# Minibinder variants against a MerR family regulator

The target is a MerR family transcriptional regulator from Actinomycetes, possibly a single domain of it.

Target sequence: MRIGELSRRTGVSTRLLRYYEQQGLLHPSRLPNGYRDFHEHAVQRVEQVRDLLKAGLSTEVIRELLPCFTGSGPTMRPVVDDWVAASLARELSEIEQRIETLTRNRDAIRTYLSQAARSEDLQEQVVAA

Starting binder: SLKEELLAGGYMEETALKALEKGHKEAVRRIISVLEEYPDDETAIDLKAALEENGLVPNYNPGTLASIIMEFLKEMEDENLVLRTVTAIREVAN

The predicted pose of the binder on its target:
């Protein structure tokens, strides 16, 4: 299929699809007229790329992992060897660390808001004095 | 050309990354605001769609987003659109 049909089927602009090709995430062949020709599997490949980018993976990591996935969306599953498992575990650990940091920030803000309420009471006593 | 001067030397990609790291949502929203003023420009439409889907997702990789922005800037034909988009990025980075 041409890039326009792939764009319509995936909802991804032709410019972003060209970006994916530039990053080594798509591998179309070329027709004699120079147009890109995408295999039917490219639809699923684009959907996998979108999901992994939204998960925060870099294009470099996605490029190395993509040959190892089956399915798309909620059913996407890696065809796992030890290297793929280690790479995904590392990415998962980084995501978990970001979640932990955000949780600590939320809890710190809640504590400061509680202290601000008590400090406002004390400050009213000082100002009134 | 003006575009070639604005994008020369890779400095603009570093500036885009700085803007996204400093104020991710602010940078994306400012760029989208510029793109909305060019409703007939195909590159502006496509970059806006990419930013709405990817750039407002909090987990999206800042380096990847900067790379996407830079590739779309290289394809923009309207030099005024390029200048305004670059300006929006620089304002957030500073």
């Amino acid at each position: 299929m041409r890039i326009g049909e792939l764009s319509r089927r995936t909802g991804v602009s032709t410019r972003l699809l060209r970006y994916y090709e530039q990053q080594g995430l798509l591998h179309p062949s070329r027709l004699p007229n120079g147009y890109r020709d995408f295999h039917e599997h490219a639809v699923q490949r684009v959907e996998q790329v979108r999901d992994l980018l939204k998960a925060g993976l870099s294009t470099e990591v996605i490029r190395e992992l993509l040959p190892c996935f089956t399915g798309s969306g909620p059913t996407m599953r890696p065809v796992v060897d030890d290297w793929v498992a280690a790479s995904l575990a590392r990415e998962l650990s980084e995501i978990e660390q970001r979640i932990e940091t955000l949780t600590r920030n939320r809890d710190a803000i809640r504590t400061y808001l509680s202290q601000a309420a008590r400090s406002e009471d004390l400050q009213e006593q000082v100002v009134a004095a | 050309s003006l575009k070639e001067e604005l994008l020369a030397g890779g400095y603009m990609e570093e500036t885009a990354l700085k803007a996204l790291e400093k104020g991710h949502k602010e940078a994306v929203r400012r760029i989208i605001s510029v793109l909305e003023e060019y409703p007939d420009d195909e590159t502006a439409i496509d970059l806006k769609a990419a930013l709405e889907e990817n750039g407002l997702v909090p987990n999206y990789n800042p380096g990847t987003l900067a790379s996407i922005i830079m590739e779309f800037l290289k394809e923009m034909e309207d030099e005024n659109l390029v200048l305004r988009t670059v300006t929006a990025i620089r304002e957030v980075a500073n």

All structures and binding effects described here are inferred by computation rather than measured.

## Binder helices 4 and 5 and the loop between them

Candidate 1 swaps isoleucine 68 to tyrosine in binder helix 5. The starting design has no reliable placement on the target, so its contacts are unknown. Is this variant an upgrade or a downgrade?

Result: A predicted downgrade. Its placement is also uncertain, so no contacts explain the loss. The start remains the working design.

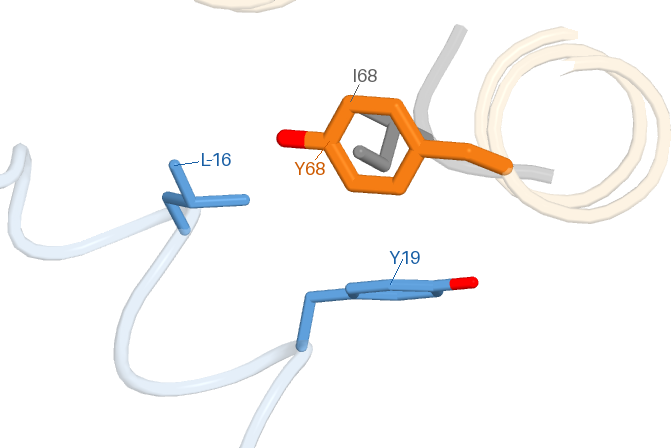
Isoleucine 68 to tyrosine near target Leu16 and Tyr19, with the old side chain gray, the new one orange and target residues blue. Here and below, any dashes link polar atoms that lie close in one sampled model; the text follows the consensus of the predictions, so the two can differ.

Candidate 2 changes alanine 50 to glycine in helix 4 and isoleucine 68 to leucine. Would you call it a stronger or weaker binder?

Result: Weaker, by prediction, and still without a dependable pose. Glycine can destabilize a helix, but neither swap can be blamed individually.

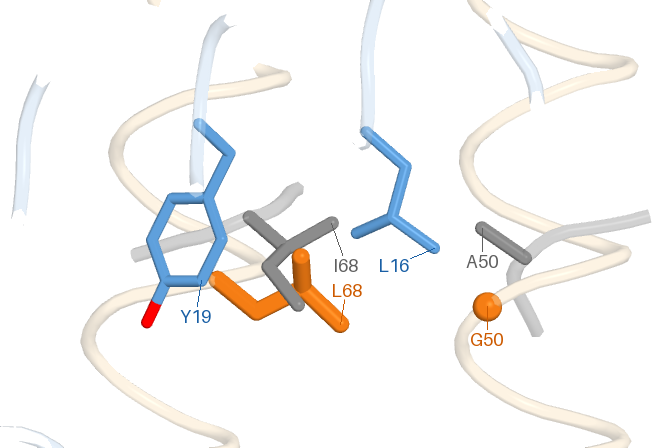
Alanine 50 to glycine and isoleucine 68 to leucine, with target Leu16 and Tyr19.

Candidate 3 pairs asparagine 61 to tyrosine, in the loop, with glutamate 71 to lysine, in helix 5. Does it bind the target better?

Result: No, it is predicted to bind worse. The complex is too uncertain to show why.

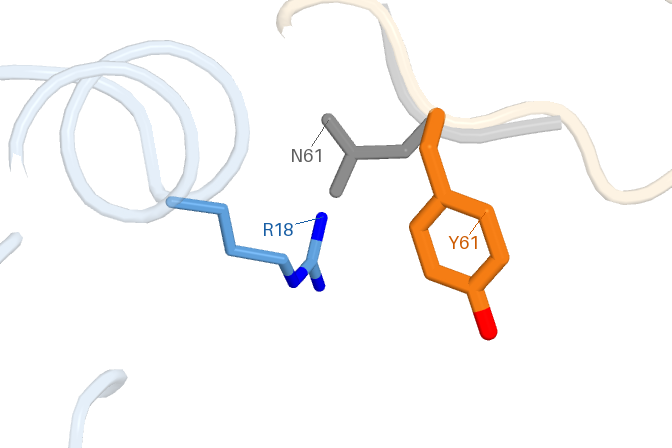
Asparagine 61 to tyrosine near target Arg18, with the old binder laid onto the new pose.

Candidate 4 swaps isoleucine 68 to aspartate. What is your verdict: tighter, looser or the same?

Result: Looser, as modelled. A charge replaces a hydrophobic side chain, but without a trustworthy pose the cause stays open.

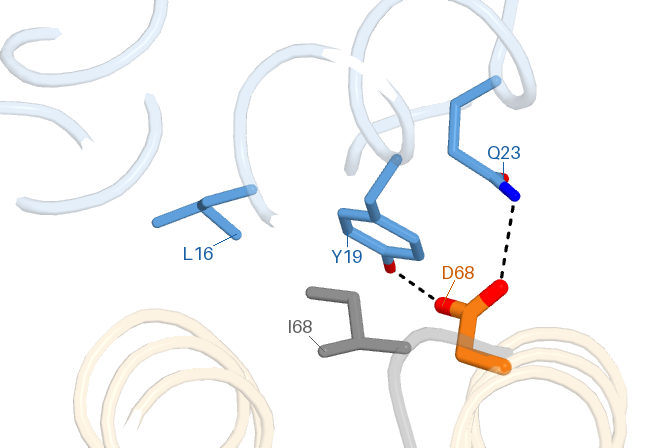
Isoleucine 68 to aspartate, with target Leu16, Tyr19 and Gln23.

Candidate 5 changes glutamate 42 to glutamine in helix 4. Is that an upgrade or a downgrade?

Result: Neither; a predicted sideways move. Removing the charge leaves the placement unresolved, and the swap is not kept.

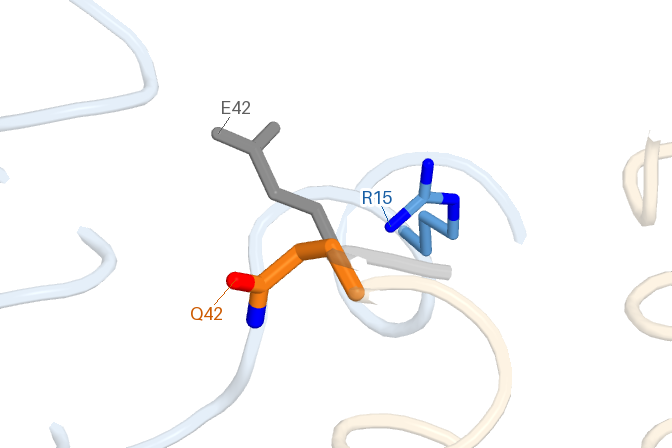
Glutamate 42 to glutamine, with target Arg15.

Candidate 6 swaps asparagine 59 to aspartate in the loop. Would this binder be stronger or weaker?

Result: Neither; predicted binding is comparable. The binder now has a credible pose, with Asp59 only grazing target Lys54, Ala55, Gly56 and Arg98. The start remains the working design.

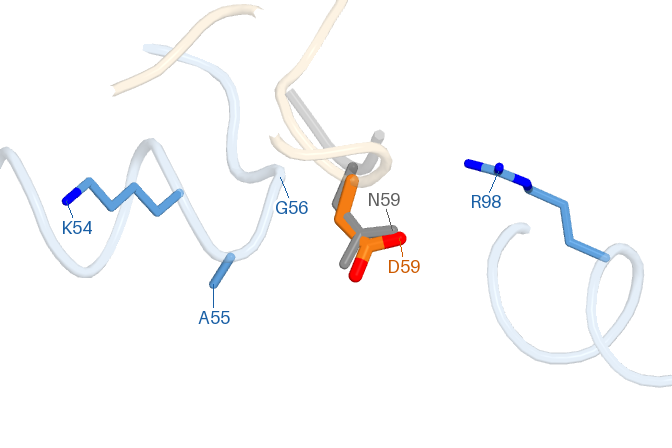
Asparagine 59 to aspartate, with target Lys54, Ala55, Gly56 and Arg98.

Candidate 7 changes phenylalanine 72 to tryptophan in helix 5. Does the binder do better with the larger ring?

Result: No, predicted binding is worse. No reliable contacts are available to explain it.

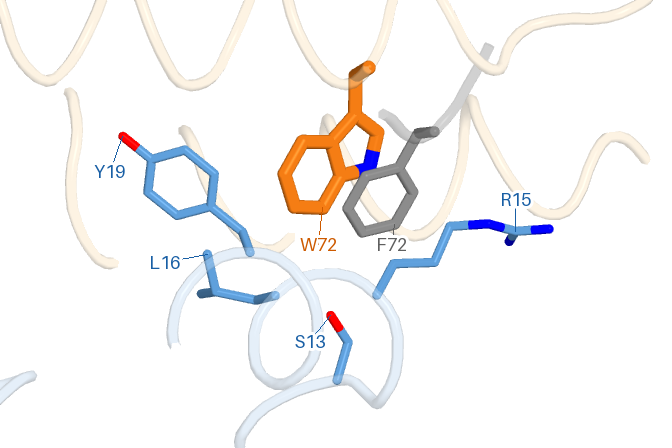
Phenylalanine 72 to tryptophan, with target Ser13, Arg15, Leu16 and Tyr19.

## The target surfaces around Leu53 and Tyr19

Candidate 8 swaps asparagine 54 to phenylalanine in binder helix 4, where the old contacts are likewise unknown. Is binding tighter, looser or the same?

Result: Tighter, by prediction. Binder Phe54 rests against target Arg50, Leu53 and Lys54. The ring probably suits the nonpolar surface formed by the leucine and the hydrocarbon stems of the basic residues. This becomes the working design.

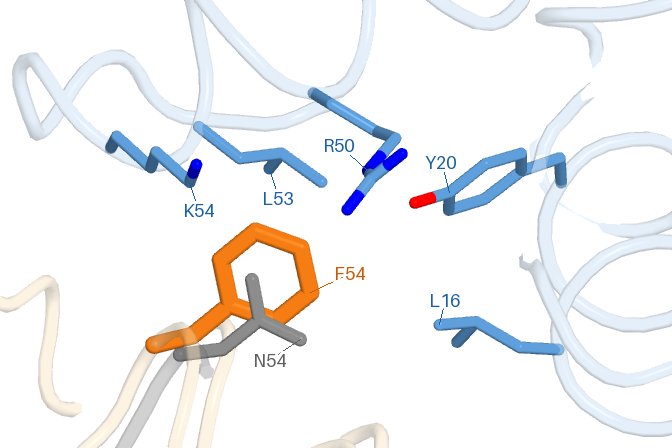
Asparagine 54 to phenylalanine, with target Leu16, Tyr20, Arg50, Leu53 and Lys54.

Candidate 9 changes glutamate 71 to phenylalanine. In the working design, Glu71 lies against target Tyr19 and Gln22 and hydrogen-bonds to the latter. Is this an upgrade or a downgrade?

Result: A large predicted upgrade. Binder Phe71 covers target Arg18, Tyr19 and Gln22. Broader aromatic packing seems to outweigh losing the hydrogen bond, as well as the packing of binder Asp46 on target Arg15 and binder Asn59 on target Ala55. The working design now carries Phe54 and Phe71.

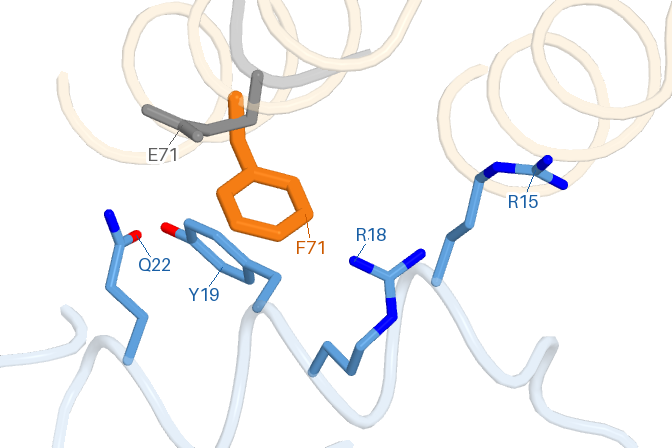
Glutamate 71 to phenylalanine, with target Arg15, Arg18, Tyr19 and Gln22.

Candidate 10 combines glutamate 53 to isoleucine with phenylalanine 54 to glutamine, both in helix 4. Binder Glu53 forms salt bridges with target Arg50 and Lys54, while Phe54 presses on those residues and target Leu53. Is the new binder stronger or weaker?

Result: Weaker, as computed. Binder Ile53 touches only target Lys54, and Gln54 only target Leu53. Elsewhere, binder Asn61 stops packing against target Gly56, while Asp46 gains packing against target Arg15. Lost charge pairing and lost ring contact could each contribute.

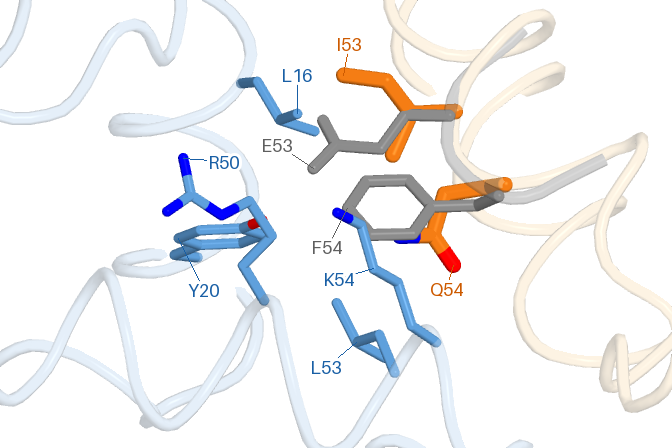
Glutamate 53 to isoleucine and phenylalanine 54 to glutamine, with target Arg50, Leu53 and Lys54.

## The target's Arg15 helix and its Arg50 to Ser58 stretch

Candidate 11 tries phenylalanine 72 to tryptophan on the current working design, where Phe72 sits against target Arg15 and Leu16. Does it bind better?

Result: No, it is predicted to bind far worse. Binder Trp72 keeps those contacts and reaches target Tyr19, and binder Glu53 gains packing on target Arg50. However, binder Thr43 loses its hydrogen bond to target Arg15, while binder Asp46 and Ser67 lose packing on target Ser13 and Tyr19, respectively. The bulkier ring probably disturbs the surrounding fit.

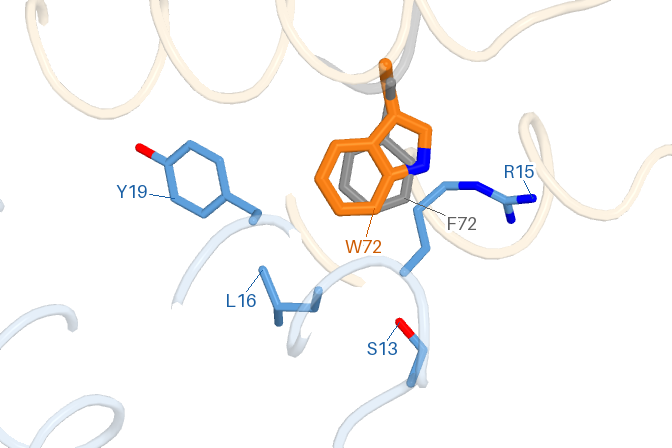
Phenylalanine 72 to tryptophan, beside target Ser13, Arg15, Leu16 and Tyr19.

Candidate 12 swaps asparagine 61 to leucine. Binder Asn61 touches target Gly56 and Ser58 and hydrogen-bonds to the Gly56 backbone. What is your verdict: tighter, looser or the same?

Result: Looser, in the prediction. Leucine touches the same residues but cannot make the hydrogen bond, which likely helps position the loop. Binder Phe54 also loses its packing against target Arg50.

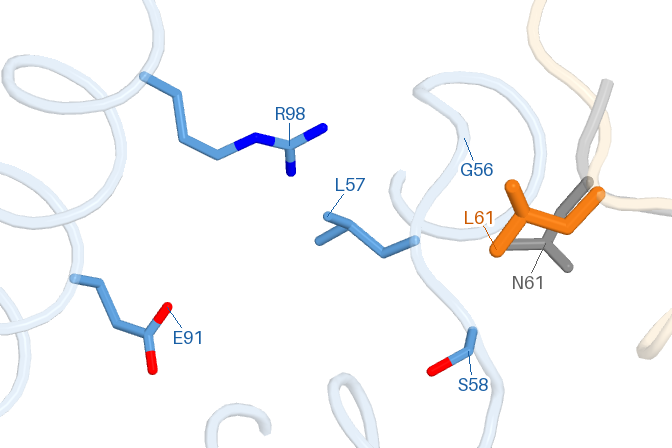
Asparagine 61 to leucine, with target Gly56, Leu57 and Ser58.

Candidate 13 changes aspartate 46 to histidine in helix 4. Binder Asp46 lies against target Ser13 and forms a salt bridge with target Arg15. Is this an upgrade or a downgrade?

Result: A large predicted downgrade. Histidine packs against both residues, but the salt bridge is gone. Contact alone apparently cannot replace a negative charge beside this arginine.

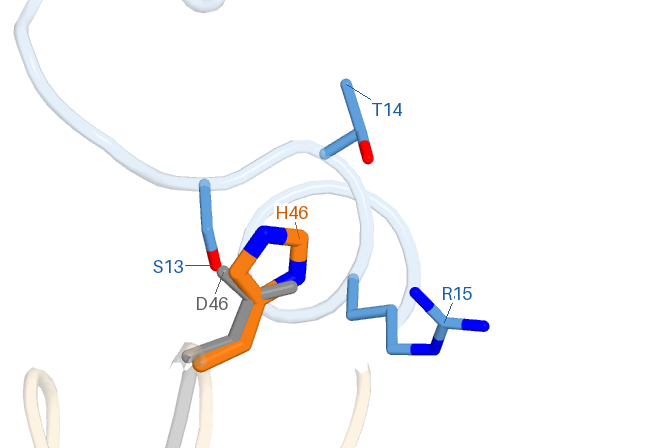
Aspartate 46 to histidine, with target Ser13, Thr14 and Arg15.

Candidate 14 swaps phenylalanine 71 to glutamine, replacing the ring that lies across target Arg18, Tyr19 and Gln22. Would you expect a stronger or weaker binder?

Result: Much weaker, as modelled. Binder Gln71 touches target Tyr19 and hydrogen-bonds to Gln22 but no longer packs against Arg18, while binder Asp46 gains packing on target Arg15. As with glutamate here, a hydrogen bond seems a poor substitute for the ring's broad contact.

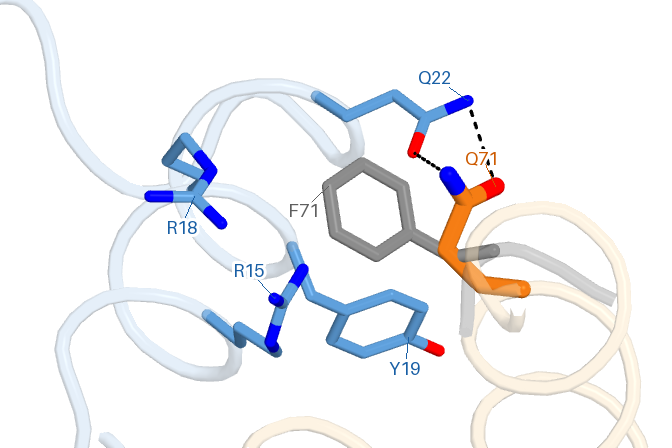
Phenylalanine 71 to glutamine, with target Arg15, Arg18, Tyr19 and Gln22.

Candidate 15 changes glutamate 53 to tyrosine. Binder Glu53 pairs with the charges of target Arg50 and Lys54 and leans on the lysine. Does tyrosine give better binding?

Result: No, predicted binding is worse. Tyrosine lies against both residues without forming salt bridges, which suggests that charge matters more than extra packing here.

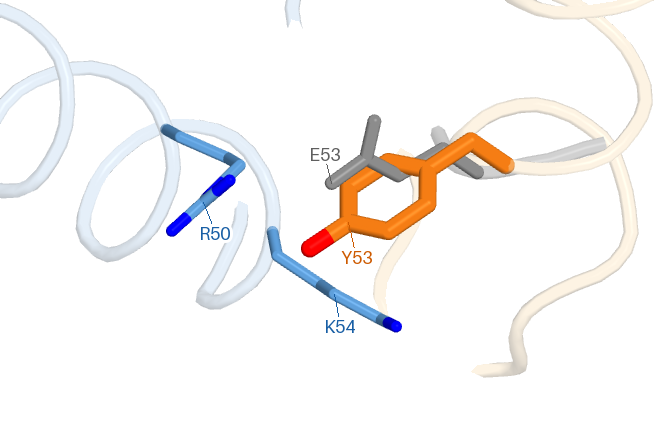
Glutamate 53 to tyrosine, with target Arg50 and Lys54.

## The binder's connecting loop and helix 5

Candidate 16 combines valine 57 to serine with tyrosine 60 to proline, both in the loop. Binder Val57 just brushes target Lys54, and binder Tyr60 makes no consistent target contact. Is binding tighter, looser or the same?

Result: Tighter, by prediction. Serine still only brushes the lysine and proline has no lasting contact, so contacts do not explain the gain. The pair may favor a suitable loop shape, though neither swap can be credited alone. Both join the working design.

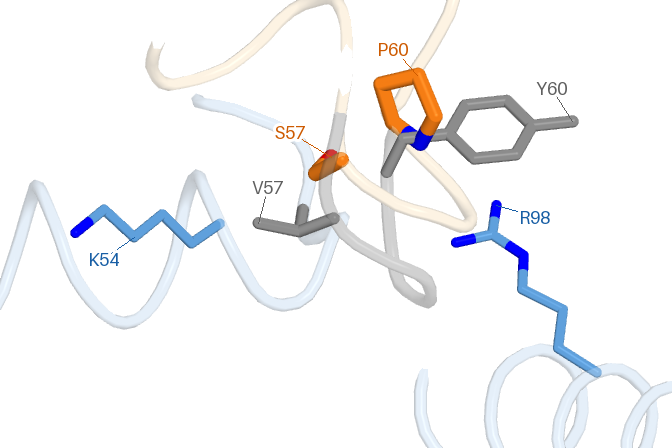
Valine 57 to serine and tyrosine 60 to proline, with target Lys54 and Arg98.

Candidate 17 pairs asparagine 59 to isoleucine with phenylalanine 72 to glutamine. Binder Asn59 skims target Gly56, and Phe72 rests on target Arg15 and Leu16. Is this an upgrade or a downgrade?

Result: A large predicted downgrade. Binder Ile59 only grazes target Lys54, Ala55 and Gly56. Binder Gln72 keeps target Arg15, which binder Asp46 now also packs against, but loses target Leu16. Losing that hydrophobic contact is a plausible cause, although the swaps are not tested separately.

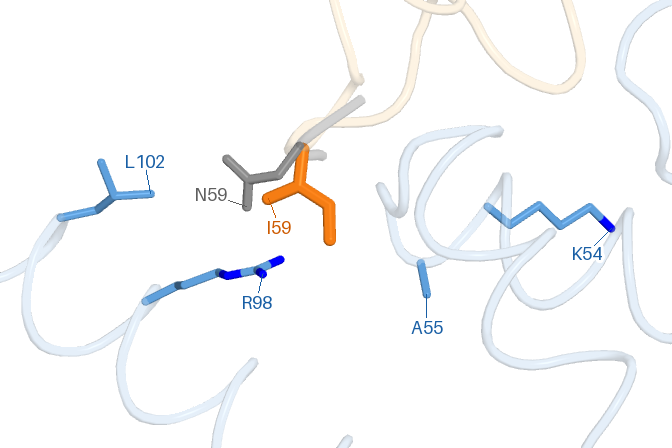
Asparagine 59 to isoleucine, with target Lys54, Ala55, Arg98 and Leu102.

## The whole interface

The best design overall is candidate 16, predicted to bind far better than the start and with a confidently modelled interface. It carries asparagine 54 to phenylalanine, valine 57 to serine, tyrosine 60 to proline and glutamate 71 to phenylalanine.

Final binder: SLKEELLAGGYMEETALKALEKGHKEAVRRIISVLEEYPDDETAIDLKAALEEFGLSPNPNPGTLASIIMFFLKEMEDENLVLRTVTAIREVAN

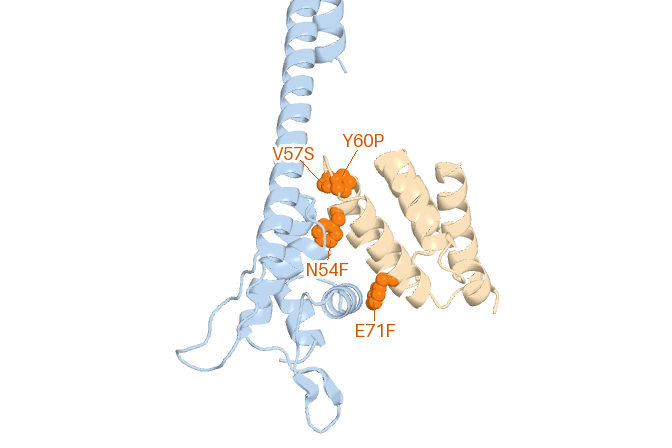
The whole final complex, with the target pale blue, the binder pale orange and side chains that differ from the start as orange spheres.

The predictions favor phenylalanine at binder position 54 against target Arg50, Leu53 and Lys54, at 71 against target Arg18, Tyr19 and Gln22, and at 72 against target Arg15 and Leu16. Binder Ile68 adds hydrophobic contact with target Tyr19.

Around these, they favor acidic side chains facing the target's positive charges: binder Asp46 with target Arg15, and binder Glu53 with target Arg50 and Lys54. In the binder loop, they favor Asn61, which hydrogen-bonds to the target Gly56 backbone, and Ser57 together with Pro60. The model also shows binder Glu75 forming salt bridges with target Arg15 and Arg18, and binder Thr43 and Ser67 hydrogen-bonding to target Arg15 and Tyr19, respectively, though no swap tests these positions.

The predictions argue against trading the acids at binder positions 46 and 53 for rings, putting a polar side chain at 71, enlarging Phe72 to tryptophan, replacing Asn61 with leucine, or exchanging Ile68 for tyrosine or aspartate.